How can a small protein grip a surface where oily side chains sit among threonines and charged groups? It has to cover the hydrophobic parts without stranding polar groups away from water or bringing like charges together. This is the problem posed by a largely helical site on our target, an ArsR family transcriptional regulator from Actinomycetes.

Target sequence: MVDVFRALDDETRRLILDGLAERDGQTLFEICTMLTTRHGVGSSRQAISQHLAVLEDAGLVASERRGRTKVHHFNREPLAAIARRWPLTEEKPP

Starting design, an 87-residue minibinder: SDDDVREELKDLISSKKRRKSFRKYKGPLKELRDMAARNEDLSEVKKALKKVLKQMDKDEVFKNLKTMVDFIEDDSDLIILLDVLIS

A model of the two together, with the target as the first chain:
């Protein structure tokens, strides 16, 4: 299991999550297009696929088949869990 | 949406010089688009597209587009790209 903190410690992985936060359910090509056109990232397919695998192992990305197409979703629950552990304001646990 | 991806791709190649370059290759690109629409071997169409882009390799954008082709995993995304290049 990949640690969420280790998964977030990479600029390209953070940019992938930013793109999915803006528009969820993207194919690999759509992620590549966003990275190339908006951020000037020219990483290989193998490198981006590995970034997605790291994010998926950490629970931050989930993939889904829609017919023949694979799409990727941002799963925010691991981040919400961090925020609940160290909240910005004092809160009673539920 | 498909429209968001189309606009991002159009922005990448929006200059007059780039548009003129793609118009020069419109015939070959249209043939590839027709092959993709018939669900011909995705790998072979991608390979042929990269060859066309290599002939245009005077601008860094064409190198970027060649790399982006490797990310295409289905005919739908391939057709979206080809439609933008032909337009």
């Amino acid at each position: 299991m990949v640690d969420v903190f280790r998964a977030l410690d990479d600029e390209t992985r953070r940019l992938i999550l930013d793109g999915l936060a803006e528009r969820d359910g993207q194919t690999l090509f759509e992620i590549c297009t966003m990275l190339t056109t908006r951020h000037g990232v020219g990483s290989s397919r193998q490198a981006i696929s590995q970034h997605l695998a790291v994010l998926e192992d950490a629970g931050l990305v989930a993939s889904e088949r829609r017919g023949r197409t694979k799409v990727h979703h941002f799963n925010r629950e691991p981040l919400a869990a961090i925020a609940r552990r160290w909240p910005l304001t004092e809160e009673k646990p539920p | 949406s498909d429209d968001d991806v189309r606009e991002e791709l159009k922005d990448l190649i929006s200059s007059k010089k780039r548009r003129k370059s793609f118009r020069k290759y419109k015939g070959p690109l249209k043939e590839l688009r027709d092959m993709a629409a018939r669900n011909e071997d995705l790998s072979e169409v991608k390979k042929a597209l990269k060859k066309v882009l290599k002939q245009m390799d005077k601008d860094e954008v064409f190198k970027n587009l060649k790399t982006m082709v490797d990310f295409i995993e289905d005919d739908s995304d391939l057709i979206i790209l080809l439609d933008v290049l032909i337009s």

All structures and binding effects described here are computed rather than measured. Each trial makes substitutions in the template, meaning the best binder so far.

## Trial 1: E8D, D77F

Are E8D and D77F predicted to let the binder engage the target more strongly?

Result: No, much less strongly. In the template, binder E8 forms a salt bridge with target R38, while binder D77 hydrogen-bonds to target T27 and rests against F29. The variant cannot be placed reliably on the target. Aspartate shortens the reach of position 8, and a phenylalanine side chain cannot keep the hydrogen bond, so either could contribute. The starting design remains the template.

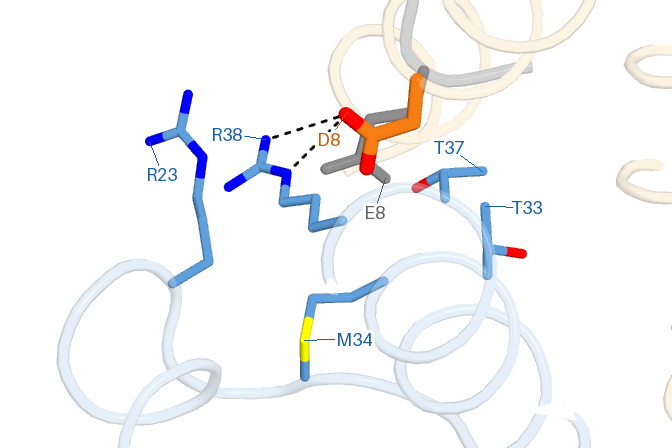
E8D near target T33, T37 and R38, with the old side chain in gray, the new one in orange and target residues in blue. Each close-up shows one of several predicted models, with close polar atoms joined by dashes; the description keeps to bonds found in a majority of the models.

## Trial 2: D4V, E8Q

Do D4V and E8Q make this a better binder?

Result: Yes, they are predicted to. Binder position 4 trades its salt bridge with target R23 for valine packing against the same residue. Binder Q8 gives up the bridge to target R38 and lies against T33 and T37. Exposed salt bridges often contribute little because water competes for both partners, so packing may be worth more here, though the two substitutions are not tested separately. Both enter the template.

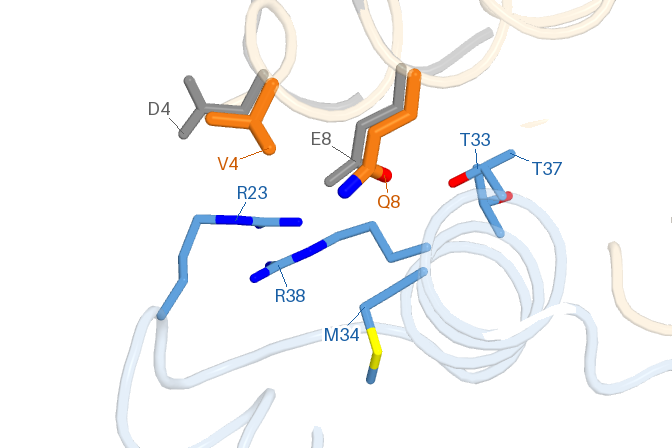
E8Q and D4V with target R23, T33, T37 and R38.

## Trial 3: S1L, V5E, E73D

What impact do S1L, V5E and E73D have on binding strength?

Result: Predicted binding strength falls sharply. In the template, binder S1 only grazes target R23, binder V5 sits against target E30, and binder E73 contacts target L28 while pairing with R45. No dependable complex emerges for the variant. V5E is a plausible culprit because it would put one negative charge beside another, but it is not isolated. The template stays.

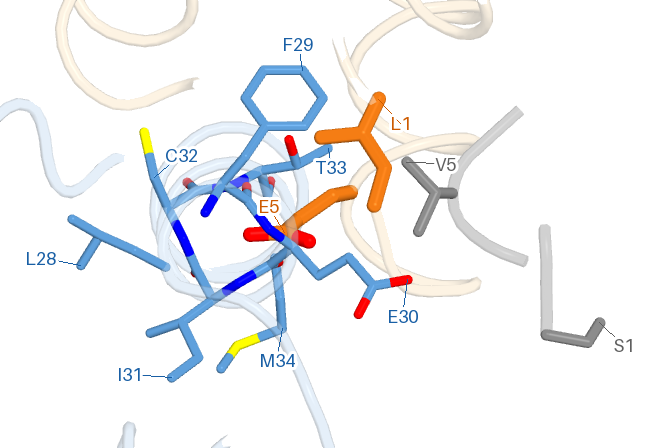
V5E and S1L, with the variant laid onto the template's pose, near target F29, E30 and T33.

## Trial 4: M68N, E73I

Is the M68N, E73I variant an improvement or a regression over the template?

Result: A large regression in predicted binding. Binder M68, on helix 4, spreads across target F29, C32, T33 and T36. The shorter, polar asparagine would probably cover less of this patch, and isoleucine at binder position 73 cannot form the salt bridge with target R45. With the variant's placement uncertain, both explanations remain inferences. Neither substitution is kept.

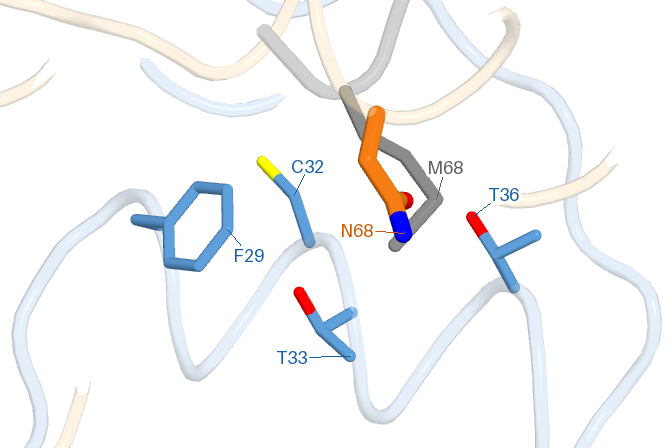
M68N beside target F29, C32, T33 and T36.

## Trial 5: L12I, T67V, D77Y

Will L12I, T67V and D77Y give the binder a stronger hold?

Result: No, a far weaker one is predicted. In the template, binder L12 leans on target T37 and binder T67 just brushes target S43. Binder D77 supplies the hydrogen bond to target T27. The variant has no trustworthy pose, but as in trial 1, an aromatic ring at position 77 accompanies a large loss, suggesting that it fits poorly there. The template is unchanged.

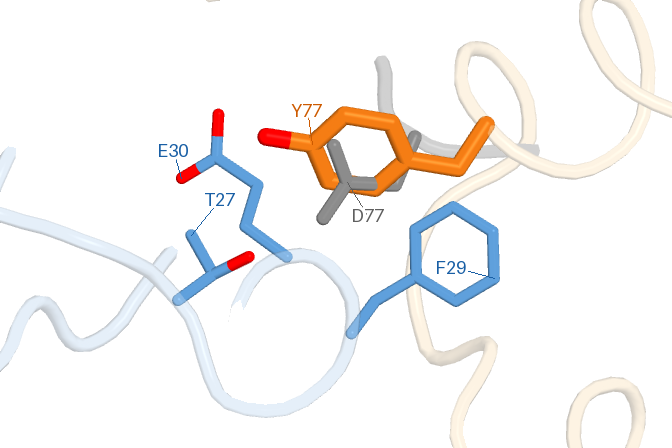
D77Y beside target T27, F29 and E30.

## Trial 6: D70Q, F71E

Do D70Q and F71E yield a better binder?

Result: No, the prediction is for a much worse one. Binder D70 lies against target R45, with a backbone hydrogen bond between them. Binder F71 nestles among target L28, F29, C32, S44, R45 and I48. Glutamate would replace that ring with a charge in a largely hydrophobic pocket, a likely reason why no convincing complex forms, although D70Q may contribute. Both are dropped.

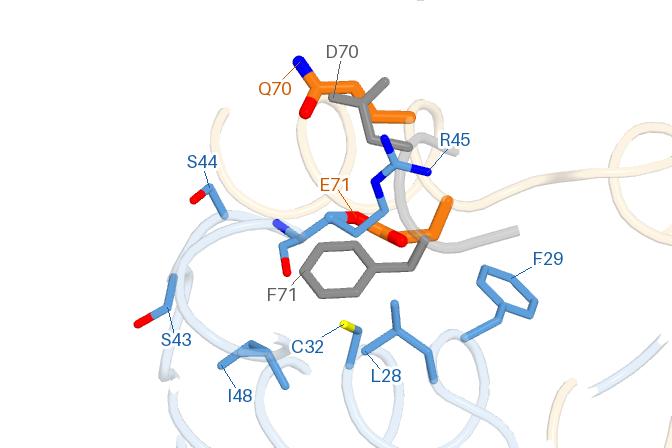
F71E and D70Q with target L28, F29, C32, R45 and I48.

## Trial 7: V5Q, N39Y, I72W

How do V5Q, N39Y and I72W affect binding strength?

Result: Computed binding strength decreases greatly. In the template, binder V5 touches target E30 and binder I72 touches target F29, while binder N39 has no lasting contact. Glutamine and tryptophan are larger than the interface residues they replace and might crowd them, but the variant's pose is too uncertain to tell. The template stands.

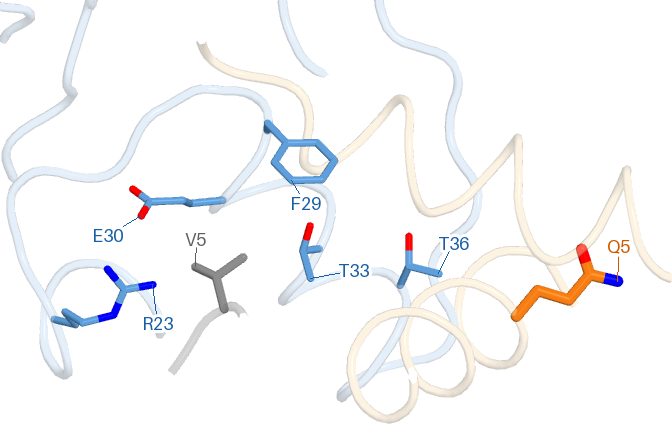
V5Q, with the variant laid onto the template's pose, near target R23, E30 and T33.

## Trial 8: D2S, L29F

Is the D2S, L29F variant a step forward or back?

Result: Neither; its predicted binding is on par. Serine removes the negative charge that binder D2 holds near target E30, but gains no stable contact. Binder position 29, on helix 2, has no consistent target contact as either leucine or phenylalanine. The repulsion at position 2 therefore seems to cost little. Neither change is carried forward.

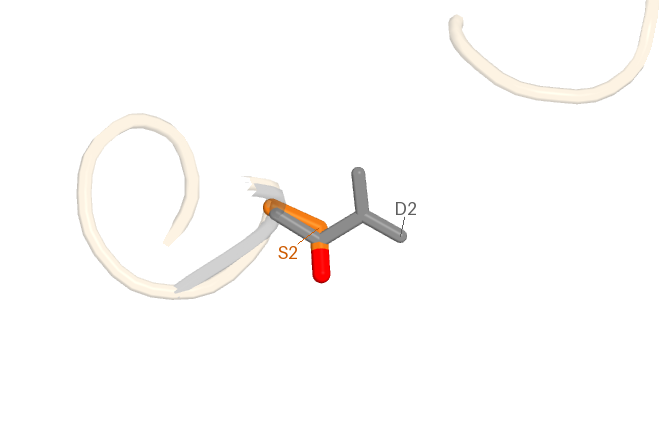
D2S, with no target residue close enough to be drawn.

## Trial 9: D77E, L81F

Will D77E and L81F let the binder engage the target more strongly?

Result: No, it is expected to engage about as strongly. Binder E77 preserves the hydrogen bond to target T27, and both new side chains still touch target F29. Around that ring, binder V5 gains contact while binder L9 and M68 lose it. Binder D2 also no longer sits close to target E30. Packing appears to be redistributed without net benefit, and the template is retained.

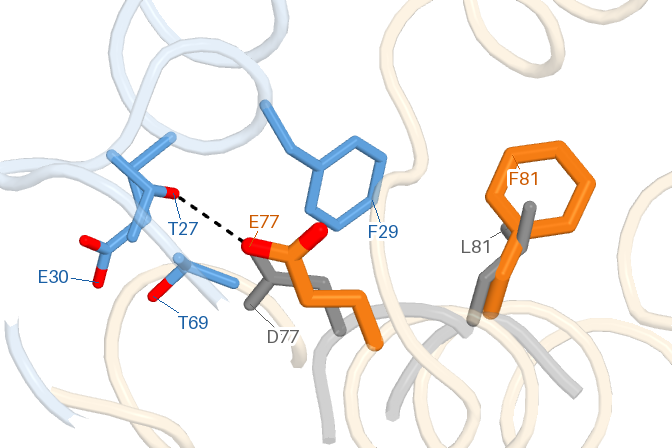
D77E and L81F with target T27, F29, E30 and T69.

## Trial 10: V5T, D11N, V52A

Do V5T, D11N and V52A make this a better binder?

Result: No, it is predicted to be about the same. Threonine resembles valine in shape but carries a hydroxyl. Binder T5 keeps the contact with target E30, adds T33 and hydrogen-bonds to R23. Binder positions 11 and 52 make no persistent target contact before or after, and binder M68 loses touch with target F29. Gains and losses may cancel. The template stays.

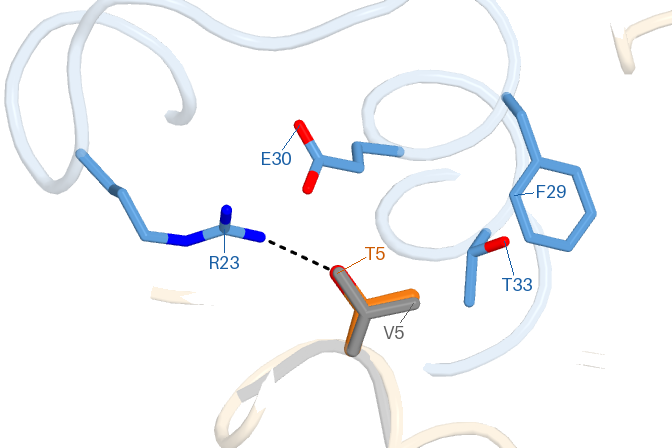
V5T with target R23, F29, E30 and T33.

## Trial 11: L12M, F71Y, E73G

What do L12M, F71Y and E73G do to binding strength?

Result: Modelled binding strength drops steeply. Methionine replaces the binder leucine lying on target T37, tyrosine adds a hydroxyl to the pocket-filling ring, and glycine removes the side chain that meets target L28 and R45. Any of these could matter, and there is no reliable bound structure to distinguish them. None is kept.

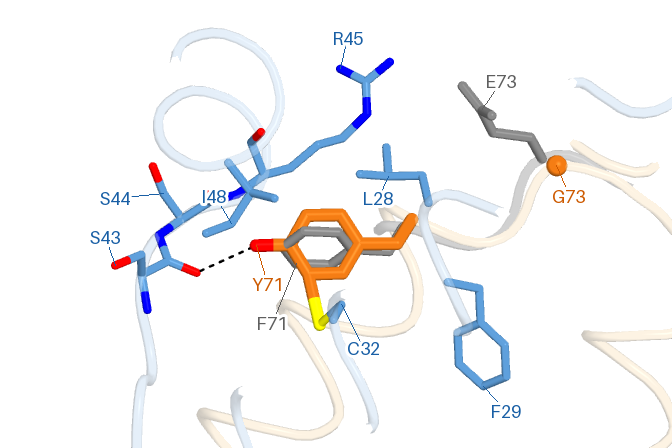
F71Y and E73G with target L28, F29, C32, R45 and I48.

## Trial 12: Q8E, E73D

Is the Q8E, E73D variant an improvement or a regression?

Result: Neither; predicted binding roughly matches the template. Binder E8 regains its salt bridge with target R38 while still touching T33 and T37. Binder D73 keeps the bridge to target R45 but no longer reaches L28. Packing is also lost between binder D70 and target R45, and between binder L81 and target F29. E73D is tolerated here, which points toward its companions as the trouble in trial 3. The template is unchanged.

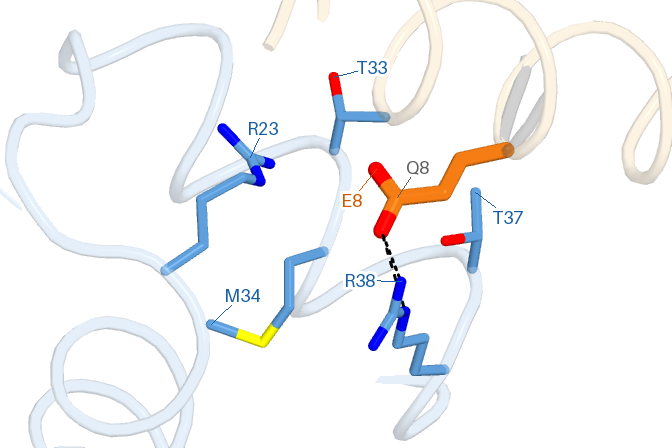
Q8E near target T33, T37 and R38.

## Trial 13: S1T, F71Y

Will S1T and F71Y strengthen the binder's grip?

Result: No, the predicted grip is much weaker. Binder position 1 still only skims target R23, making F71Y the likelier cause. Binder Y71 keeps the pocket contacts and adds hydrogen bonds to the backbone of target S43, S44 and R45, while binder L81 loses target F29.

These contacts alone do not explain so large a loss. Perhaps stripping water from the hydroxyl and fitting it into the pocket costs more than the new bonds repay. Both substitutions are discarded.

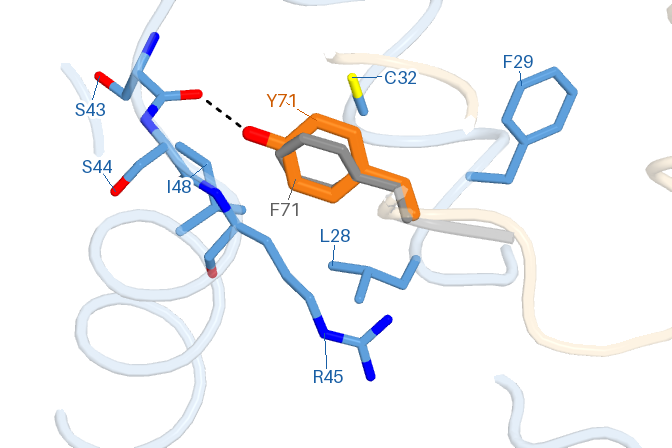
F71Y with target F29, S43, S44, R45 and I48.

## Trial 14: V5T, A37E, T67N

Do V5T, A37E and T67N produce a better binder?

Result: Yes, according to the prediction. Binder T5 again hydrogen-bonds to target R23 and touches E30 and T33, and binder M68 again loses target F29. Where binder T67 hardly reaches target S43, asparagine hydrogen-bonds to its backbone. Binder position 37 remains without a regular target contact.

Because V5T brings no net gain with its partners in trial 10, the N67 bond is an attractive explanation, though nothing isolates it. All three substitutions enter the template.

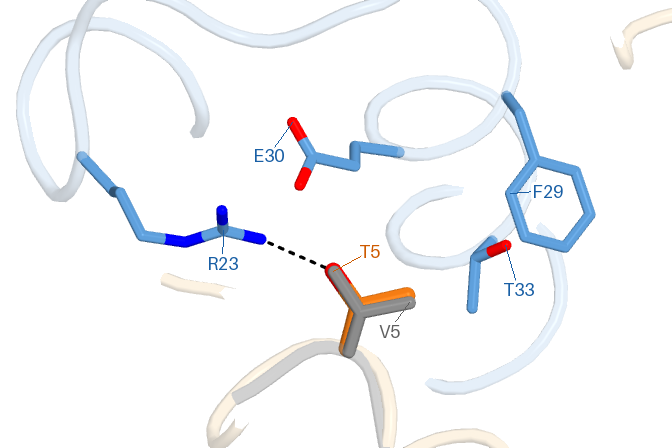
V5T beside target R23, F29, E30 and T33.

## Trial 15: T5R, N64S, D70Q

How does binding strength respond to T5R, N64S and D70Q?

Result: It is predicted to decrease greatly. Binder R5 gains a salt bridge with target E30 but gives up the R23 hydrogen bond and the T33 contact. Binder S64 scarcely reaches target T36, on which the asparagine rests. Binder Q70 retains the backbone hydrogen bond with target R45 but loses the packing. Although binder M68 recovers target F29, the gains apparently cannot offset the lost fit. The template stands.

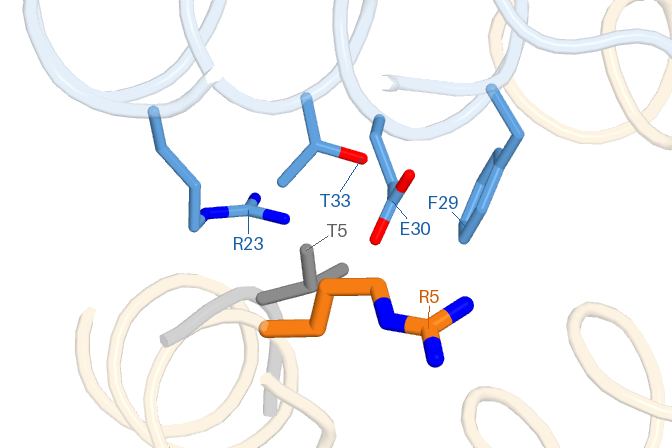
T5R with target R23, F29, E30 and T33.

## Trial 16: F71W, D74N, L81E

Is the F71W, D74N, L81E variant an advance or a setback?

Result: A large setback in computed binding. Tryptophan may be too bulky for the pocket that holds binder F71. Asparagine could alter the hydrogen bond from binder position 74 to target T69, and L81E would put a charge against target F29. No credible pose is available to separate these possibilities, and none of the changes is adopted.

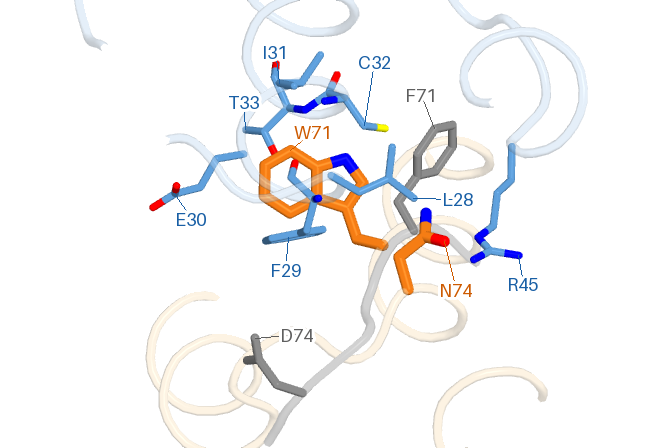
F71W and D74N, with the variant laid onto the template's pose, near target L28, F29, C32 and R45.

## What this target wants

The best design is the trial 14 variant, carrying D4V, V5T, E8Q, A37E and T67N. Its predicted binding is far better than that of the start, and its interface is modelled with confidence.

Final sequence: SDDVTREQLKDLISSKKRRKSFRKYKGPLKELRDMAERNEDLSEVKKALKKVLKQMDKDEVFKNLKNMVDFIEDDSDLIILLDVLIS

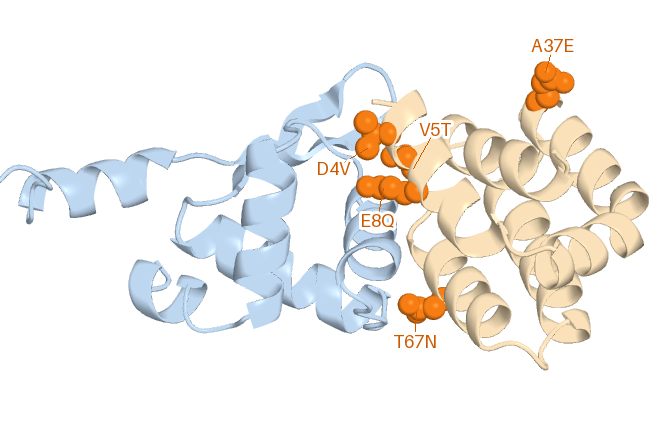
The final complex, with the target in pale blue, the binder in pale orange and side chains that differ from the start as orange spheres.

The predictions favor a hydrophobic center. Binder F71 fills the pocket lined by target L28, F29, C32 and I48, and binder M68 covers target C32, T33 and T36. Binder L9, I72 and L81 surround target F29. Every variant with glutamate, tyrosine or tryptophan at position 71 fares much worse, although each carries other changes too.

Around that center, they favor polar groups with the reach to meet a partner: an acid at binder position 73 for target R45, aspartate or glutamate at 77 for target T27, and probably asparagine at 67 for the backbone of target S43. On helix 1, the favored combination is uncharged, with binder V4, T5 and Q8 lying along target R23, E30, T33 and T37.

They argue against aromatic rings at binder position 77, long or charged side chains at 5, and polar replacements at 68 or 81, with the caution that these lessons come from combined substitutions. An added salt bridge or hydrogen bond is no guarantee of stronger predicted binding, so preserve the central packing first and then refine the rim.